Designing a nanobody against a KTSC domain-containing protein

The surface covered by this nanobody runs from a helix, through a short loop and onto the strands of a KTSC domain-containing protein from Flavobacteriaceae. It mixes charged and polar side chains with a few hydrophobic ones. All structures and effects described here come from computation, not from experiment.

Target sequence: MTRFFKVSILISILTITISCGGKDCNSIDGSFDNYKNAMQVIKSSDFKFSDNCNTGKSSWIYDAEYYSCDGNIGYLIIETKSKNYIHSGVPIEMWNEFKNADSFGKYYNRNLKGRFRLTL

Starting nanobody sequence: QVQLVESGGGLVQAGDSLRLSCAASGRTFSIYTVAWFRQAPGKEREFVAAIDVRFDVTYYADSVRGRFTISKDNAKNTVNLRMNSLKSEDTAIYYCAAIRSLVSLRRVRPETADYWGQGTQVTVSS

Structure prediction before any mutation:
Amino acid sequence: MTRFFKVSILISILTITISCGGKDCNSIDGSFDNYKNAMQVIKSSDFKFSDNCNTGKSSWIYDAEYYSCDGNIGYLIIETKSKNYIHSGVPIEMWNEFKNADSFGKYYNRNLKGRFRLTL
Amino acid sequence: QVQLVESGGGLVQAGDSLRLSCAASGRTFSIYTVAWFRQAPGKEREFVAAIDVRFDVTYYADSVRGRFTISKDNAKNTVNLRMNSLKSEDTAIYYCAAIRSLVSLRRVRPETADYWGQGTQVTVSS
Repeated sequence: MTRFFKVSILISILTITISCGGKDCNSIDGSFDNYKNAMQVIKSSDFKFSDNCNTGKSSWIYDAEYYSCDGNIGYLIIETKSKNYIHSGVPIEMWNEFKNADSFGKYYNRNLKGRFRLTL
Repeated sequence: QVQLVESGGGLVQAGDSLRLSCAASGRTFSIYTVAWFRQAPGKEREFVAAIDVRFDVTYYADSVRGRFTISKDNAKNTVNLRMNSLKSEDTAIYYCAAIRSLVSLRRVRPETADYWGQGTQVTVSS
């Protein structure tokens, strides 16, 4: 009996967009007064890589967004039914694993919950 | 398909306040940003204010910062623009716009908008 693992290989082509006229994400020092300030800075900054994940209707995670200045590590923003989460220093490999997870909630609880905390 | 309907425009005196509303209907799940733009006669459409509708983060044009407030009303499913201390320079047609793509609030431009309302006239007389 052979079990087939469905391995969805998503070839994500990293698109590097050079922005000459915007606020550079390199000016973010990584220390924030609070979560509201962190969200304001992230959503108003220009990042070289940004991505979102369609989490669908069946997930308690309503939205997931990833922002990276260098394309290697970044901020992960998670919208849930009850509250929102911001993670710092999340490797892009974990973002890609999250996007391809069978269960976004299980992946989050096992790999991200309580980790990659913002510096306040 | 998203429909946007602006309301609340009118004729007011300089120094007055006015509240615009933008009602969205249709397939709004994919909308990340709602923005207000305005167009005065003979001028290009210009950015006024934007709100990230998932996290309520706001951004304002310099000309309106401190006078205008953009906010979301979840009960009415509207995005509102409260305009205080109105000046004659604020006279314009005000447009609501919705954006499906993930963009920095500092980069919201007319070209980034996927949906537009019909506009509502605001006239500020002195």

Residues are numbered sequentially along each chain, not by an antibody scheme. Every change is made to the nanobody, always on the working design: the best so far, beginning with the starting sequence.

1. What happens with glutamate in place of Tyr32, tyrosine in place of Phe55 and isoleucine in place of Leu102? Tyr32, in CDR1, hydrogen-bonds to the target's Asn52 and Asp63. Phe55, in CDR2, rests on target Met39, Ile77, Glu79 and Asn84, and Leu102, in CDR3, on target Asp51, Glu65 and Tyr67. The set is predicted to impair binding severely, leaving no reliable pose. A glutamate near target Asp63 may be repelled, though any of the changes could be responsible.

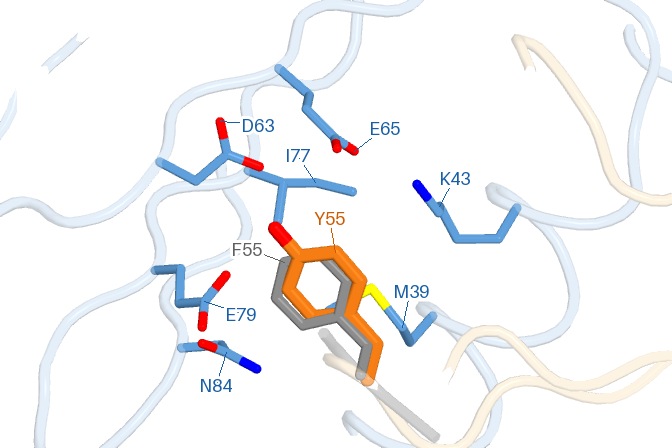
Tyrosine (orange) in place of Phe55 (gray), near target Met39, Ile77 and Asn84 (blue). In every panel, a dashed line is a polar contact in that particular model; some don't hold up in repeat predictions, and the text doesn't count them.

2. How does the nanobody fare with histidine in place of Phe55, glycine in place of Ser101 and serine in place of Thr112? Of the old residues, only Phe55 touches the target steadily. These changes are expected to hurt badly, and the complex becomes uncertain. Glycine might loosen CDR3, but the cause is not isolated.

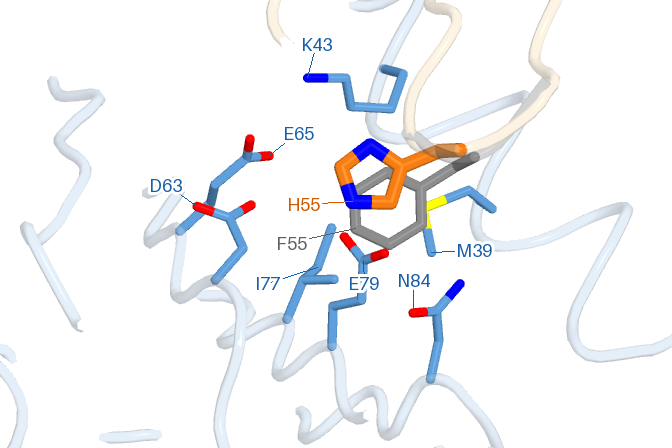
Histidine in place of Phe55, near target Met39, Ile77 and Glu79.

3. What about phenylalanine in place of Tyr32 and lysine in place of Arg107? Tyr32 makes its hydrogen bonds, while Arg107, in CDR3, forms a salt bridge with target Asp46. Conservative as they look, the changes are predicted to impair binding greatly, with no dependable placement. Phenylalanine lacks the hydroxyl, which may matter beside polar partners.

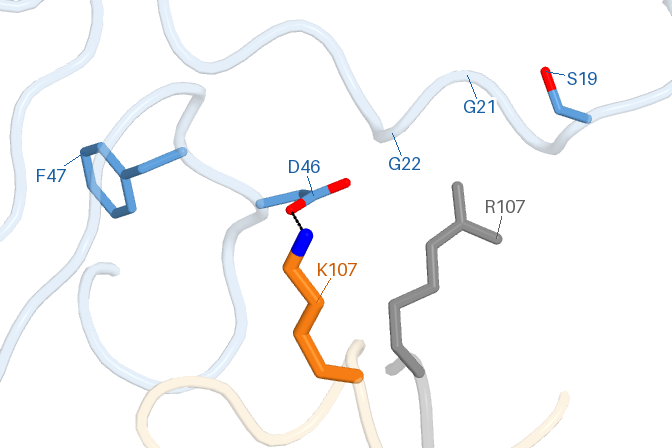
Lysine in place of Arg107, near target Asp46 and Phe47.

4. What follows from lysine in place of Arg54 and alanine in place of Ser104? Arg54 lies against target Asp63, and Ser104 hydrogen-bonds to the backbone of target Ser44 and Ser45. The pair is expected to hurt a great deal, and no clear pose emerges. Alanine has no hydroxyl to offer that backbone, a plausible part of the loss.

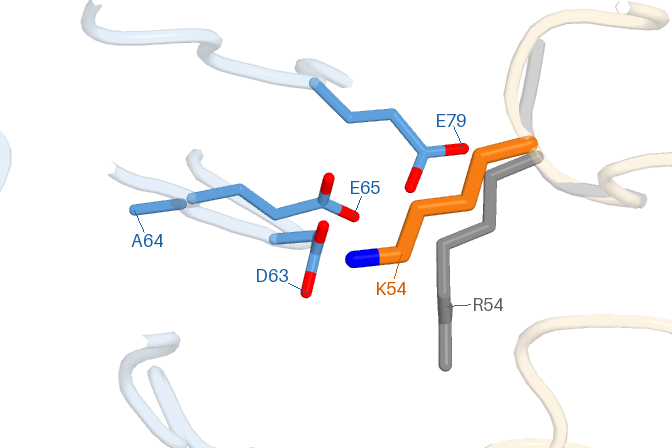
Lysine in place of Arg54, overlaid on the earlier pose near target Asp63 and Glu65.

5. What is the effect of proline in place of Phe55 and histidine in place of Arg107? The old residues meet the target around Met39 and at Asp46, respectively. A large impairment of binding is predicted, without a trustworthy pose. Proline removes the aromatic ring and constrains the backbone, while histidine is shorter than arginine and mostly uncharged; either could contribute.

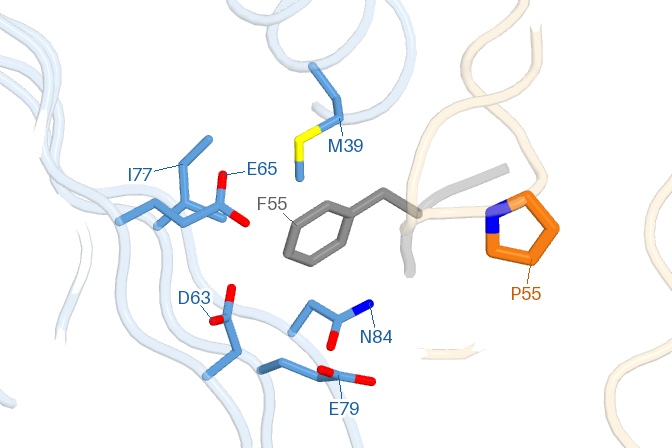
Proline in place of Phe55, overlaid on the earlier pose near target Met39 and Ile77.

6. What does tyrosine in place of Arg107 do alone? The arginine both touches and pairs with target Asp46. This change is predicted to impair binding sharply, leaving the nanobody's position unresolved. The starting design may depend on that salt bridge.

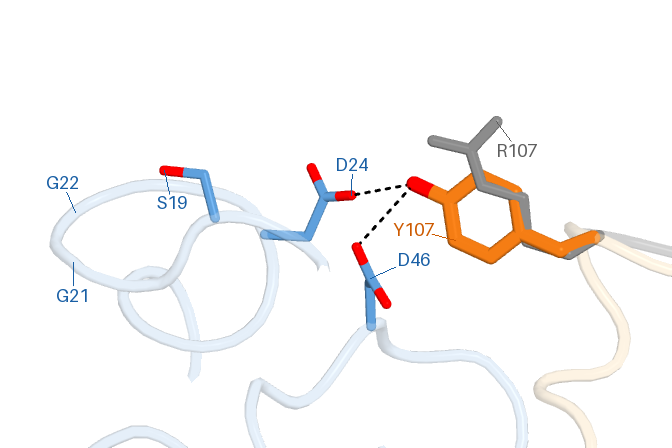
Tyrosine in place of Arg107, near target Asp24 and Asp46.

7. How about serine in place of Arg54, glutamate in place of Val57 and phenylalanine in place of Leu105? Arg54 touches target Asp63, Val57 sits against Met39, Gln40 and Lys43 of the target helix, and Leu105 shares a backbone-to-backbone hydrogen bond with that lysine. Together they are expected to hurt severely, and no convincing complex forms. Burying a charge where valine sat could be one cost.

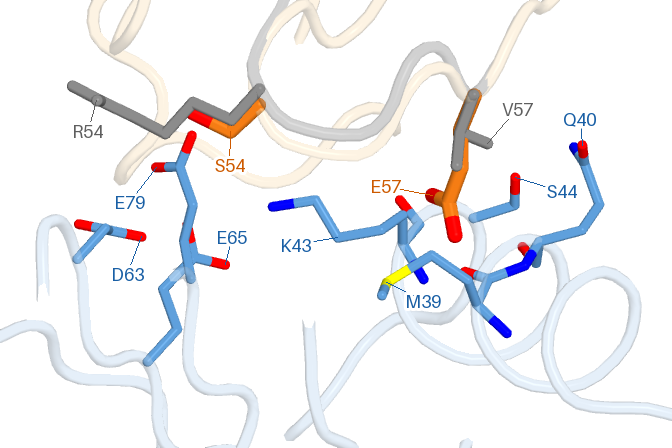
Glutamate in place of Val57 and serine in place of Arg54, overlaid on the earlier pose near target Met39, Lys43 and Asp63.

8. What comes of valine in place of Tyr32, tyrosine in place of Phe55 and arginine in place of Leu102? The old residues contact the target's strands, with Phe55 also reaching its helix. The combination is predicted to impair binding. The pose shifts: Val32 makes no steady contact, Tyr55 trades target Glu79 for Lys43, and Arg102 forms a salt bridge with target Asp63. The nanobody's Arg54 pairs with target Glu65 but nears the like-charged Lys43, and its Ser104 loses the bond to target Ser44. The new salt bridges apparently do not repay the losses.

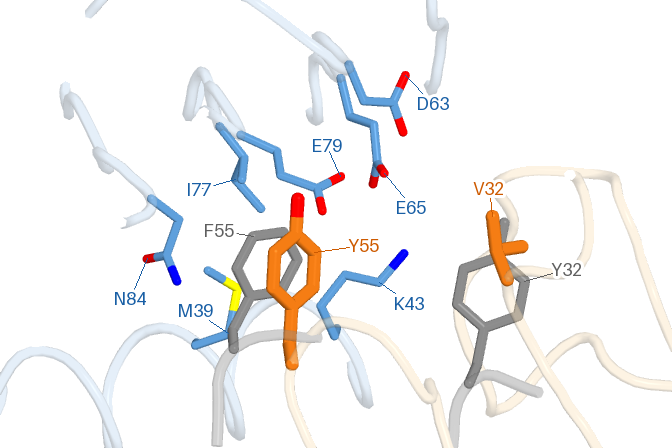
Tyrosine in place of Phe55 and valine in place of Tyr32, near target Met39, Lys43 and Asp63.

9. What happens with threonine in place of Arg106? This CDR3 arginine rests against target Lys23. The change is expected to hurt greatly, with no credible pose. That one contact, between like charges, does not explain the result.

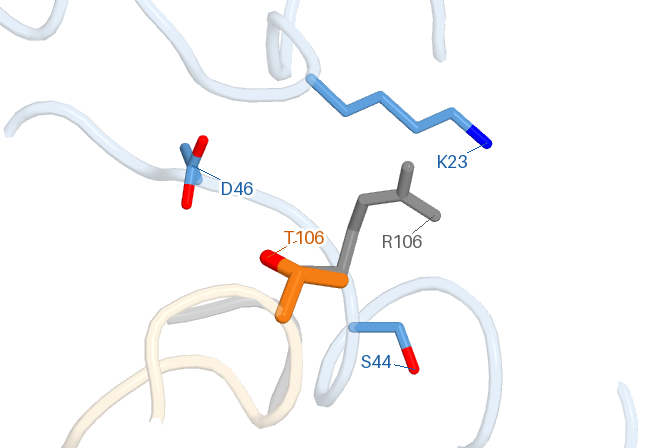
Threonine in place of Arg106, overlaid on the earlier pose near target Lys23 and Asp46.

10. What about arginine in place of Tyr32 and glycine in place of Thr58? Tyr32 bonds to target Asn52 and Asp63, and the backbone of Thr58 to target Gln40. The pair is predicted to improve binding, and both changes enter the working design. Arg32 forms salt bridges with target Asp63 and Glu65, while Gly58 keeps the backbone bond. In a shifted pose, the nanobody's Tyr59 and Leu105 settle against target Ser44, Leu105 also leans on Lys43, and Arg54 leaves target Asp63. Charge complementarity is a likely reason, although the two changes are not separated.

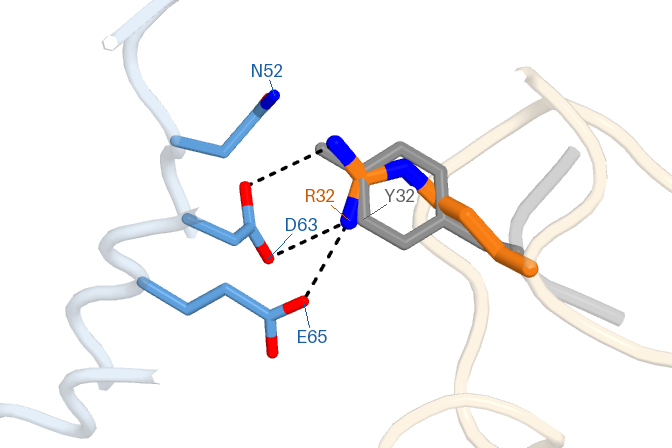
Arginine in place of Tyr32, near target Asn52, Asp63 and Glu65.

11. How does this design respond to leucine in place of Tyr59 and phenylalanine in place of Leu105? Both old side chains touch target Ser44, and Leu105 also holds Lys43. Binding is predicted to be heavily impaired, and the pose becomes unreliable. The fit at the helix end may be sensitive to shape.

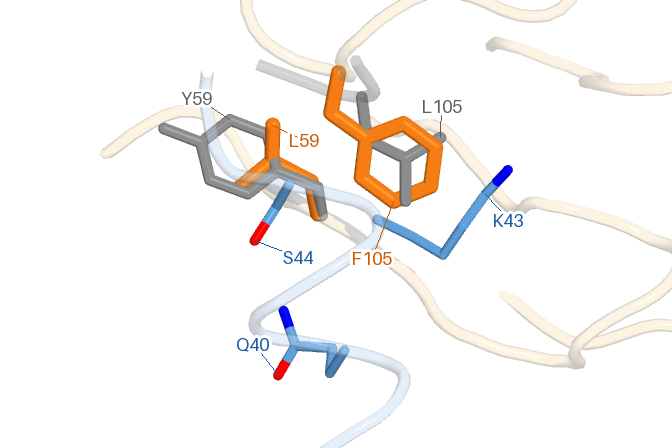
Phenylalanine in place of Leu105 and leucine in place of Tyr59, overlaid on the earlier pose near target Lys43 and Ser44.

12. What results from glutamate in place of Gly58, tyrosine in place of Leu102 and glutamine in place of Leu105? Gly58 bonds to target Gln40, Leu102 lies on target Ser50, Asp51, Glu65 and Tyr67, and Leu105 holds target Lys43 and Ser44. The changes are expected to hurt considerably. The nanobody moves, with Glu58 keeping the backbone bond and Tyr102 hydrogen-bonding to target Tyr67. Gln105 loses the bond to target Lys43, Ser104 loses both of its bonds, and Arg32 approaches that lysine's positive charge. Losing the CDR3 hydrogen bonds probably outweighs the gains.

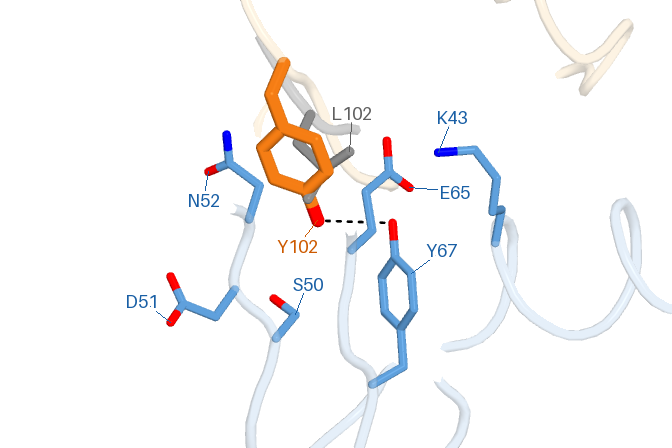
Tyrosine in place of Leu102, near target Asn52, Glu65 and Tyr67.

13. What does threonine in place of Ile31 do? This CDR1 residue has no steady target contact. Predicted binding is essentially unchanged, so the change is not kept. Threonine also stays clear of the target, which probably explains the indifference, though the nanobody's Asp56 gains a backbone hydrogen bond to target Lys36.

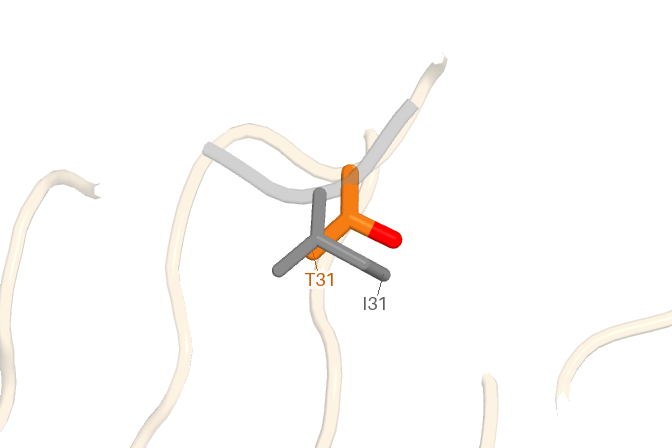
Threonine in place of Ile31, with no target residue close enough to be drawn.

14. What follows from serine in place of Phe29, histidine in place of Phe55 and aspartate in place of Thr112? Only Phe55 is in steady contact, with target Met39, Glu65, Ile77, Glu79 and Asn84. The set is expected to help, and all three changes are carried forward. Ser29 and Asp112 make no steady contact. His55 keeps target Met39, Ile77 and Asn84 but leaves the glutamates, and the nanobody's Arg54 gains a salt bridge with target Glu79. The smaller ring may make room for that pairing. Histidine also appears in design 2, however, so its value may depend on the accompanying changes.

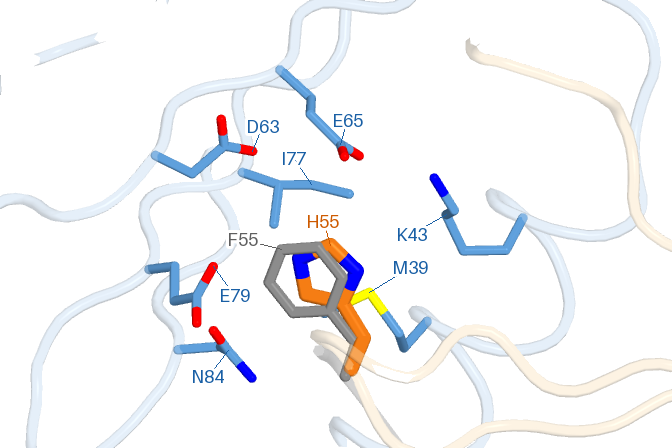
Histidine in place of Phe55, near target Met39, Ile77, Glu79 and Asn84.

15. What about glutamate in place of Leu105? The leucine touches target Lys43 and Ser44 and bonds to the lysine's backbone. The change is predicted to impair binding drastically, with no settled pose. Despite the neighbouring lysine, this spot seems to suit leucine's shape and nonpolar surface, consistent with the losses in the designs carrying phenylalanine or glutamine here.

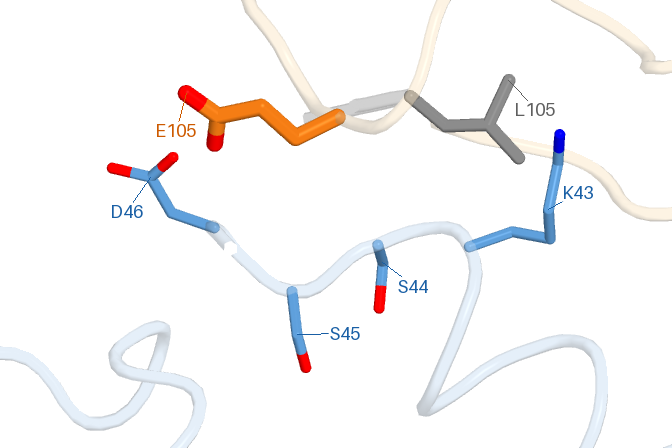
Glutamate in place of Leu105, overlaid on the earlier pose near target Lys43 and Ser44 is not implied; the view shows target Lys43, Ser44, Ser45 and Asp46.

16. What does tyrosine in place of Arg107 do in the current working design? The arginine still forms its salt bridge with target Asp46. Here the change is predicted to improve binding, and it is kept. Tyr107 lies against target Asp24 and Asp46 and hydrogen-bonds to Asp24. The nanobody's Arg106 gives up target Ser44 and Asp46 and now pairs with Asp24. The contrast with design 6 suggests that the intervening changes let CDR3 do without the original salt bridge.

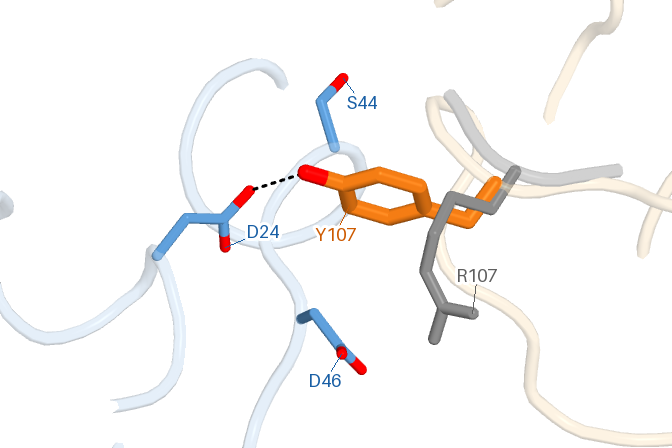
Tyrosine in place of Arg107, near target Asp24, Ser44 and Asp46.

Design 16 is the best overall, with a confidently modelled interface and far better predicted binding than the start. It carries Ser29, Arg32, His55, Gly58, Tyr107 and Asp112.

Final nanobody sequence: QVQLVESGGGLVQAGDSLRLSCAASGRTSSIRTVAWFRQAPGKEREFVAAIDVRHDVGYYADSVRGRFTISKDNAKNTVNLRMNSLKSEDTAIYYCAAIRSLVSLRYVRPEDADYWGQGTQVTVSS

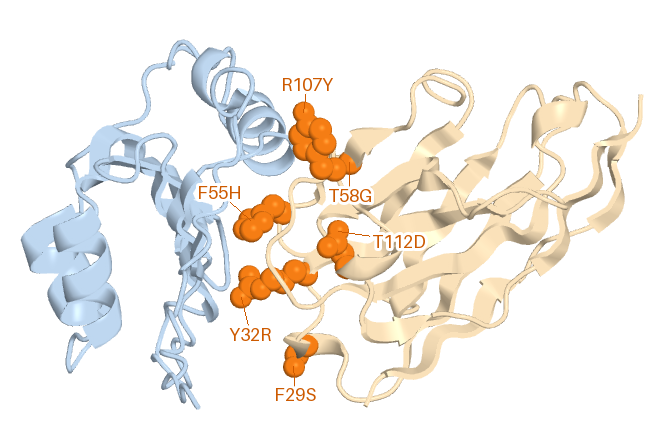
The final complex, with the target pale blue, the nanobody pale orange and the side chains that differ from the start as orange spheres.

On the target's acidic strands, the predictions favor positive partners: the nanobody's Arg32 for Asp63 and Glu65, and its Arg54 for Glu79, with Leu102 packed alongside. Along the target helix, they favor nanobody Asp56 and Asp52 opposite Lys36 and Lys43, and a ring at position 55 and the small, nonpolar Val57 against Met39. Position 58 contributes through its backbone.

At the helix end, the favored nanobody keeps Tyr59, the hydroxyl of Ser104 and the nonpolar Leu105 against the target's Lys43 to Ser45. Nanobody Arg106 and Tyr107 engage target Asp24, though tyrosine is favored only once the other changes are present. The predictions argue against a negative charge at position 105 or a short side chain at 106. Less firmly, since these are tried only in combination, they disfavor an acid at 32 or 57 and changes that cost CDR3 its hydrogen bonds to the target backbone.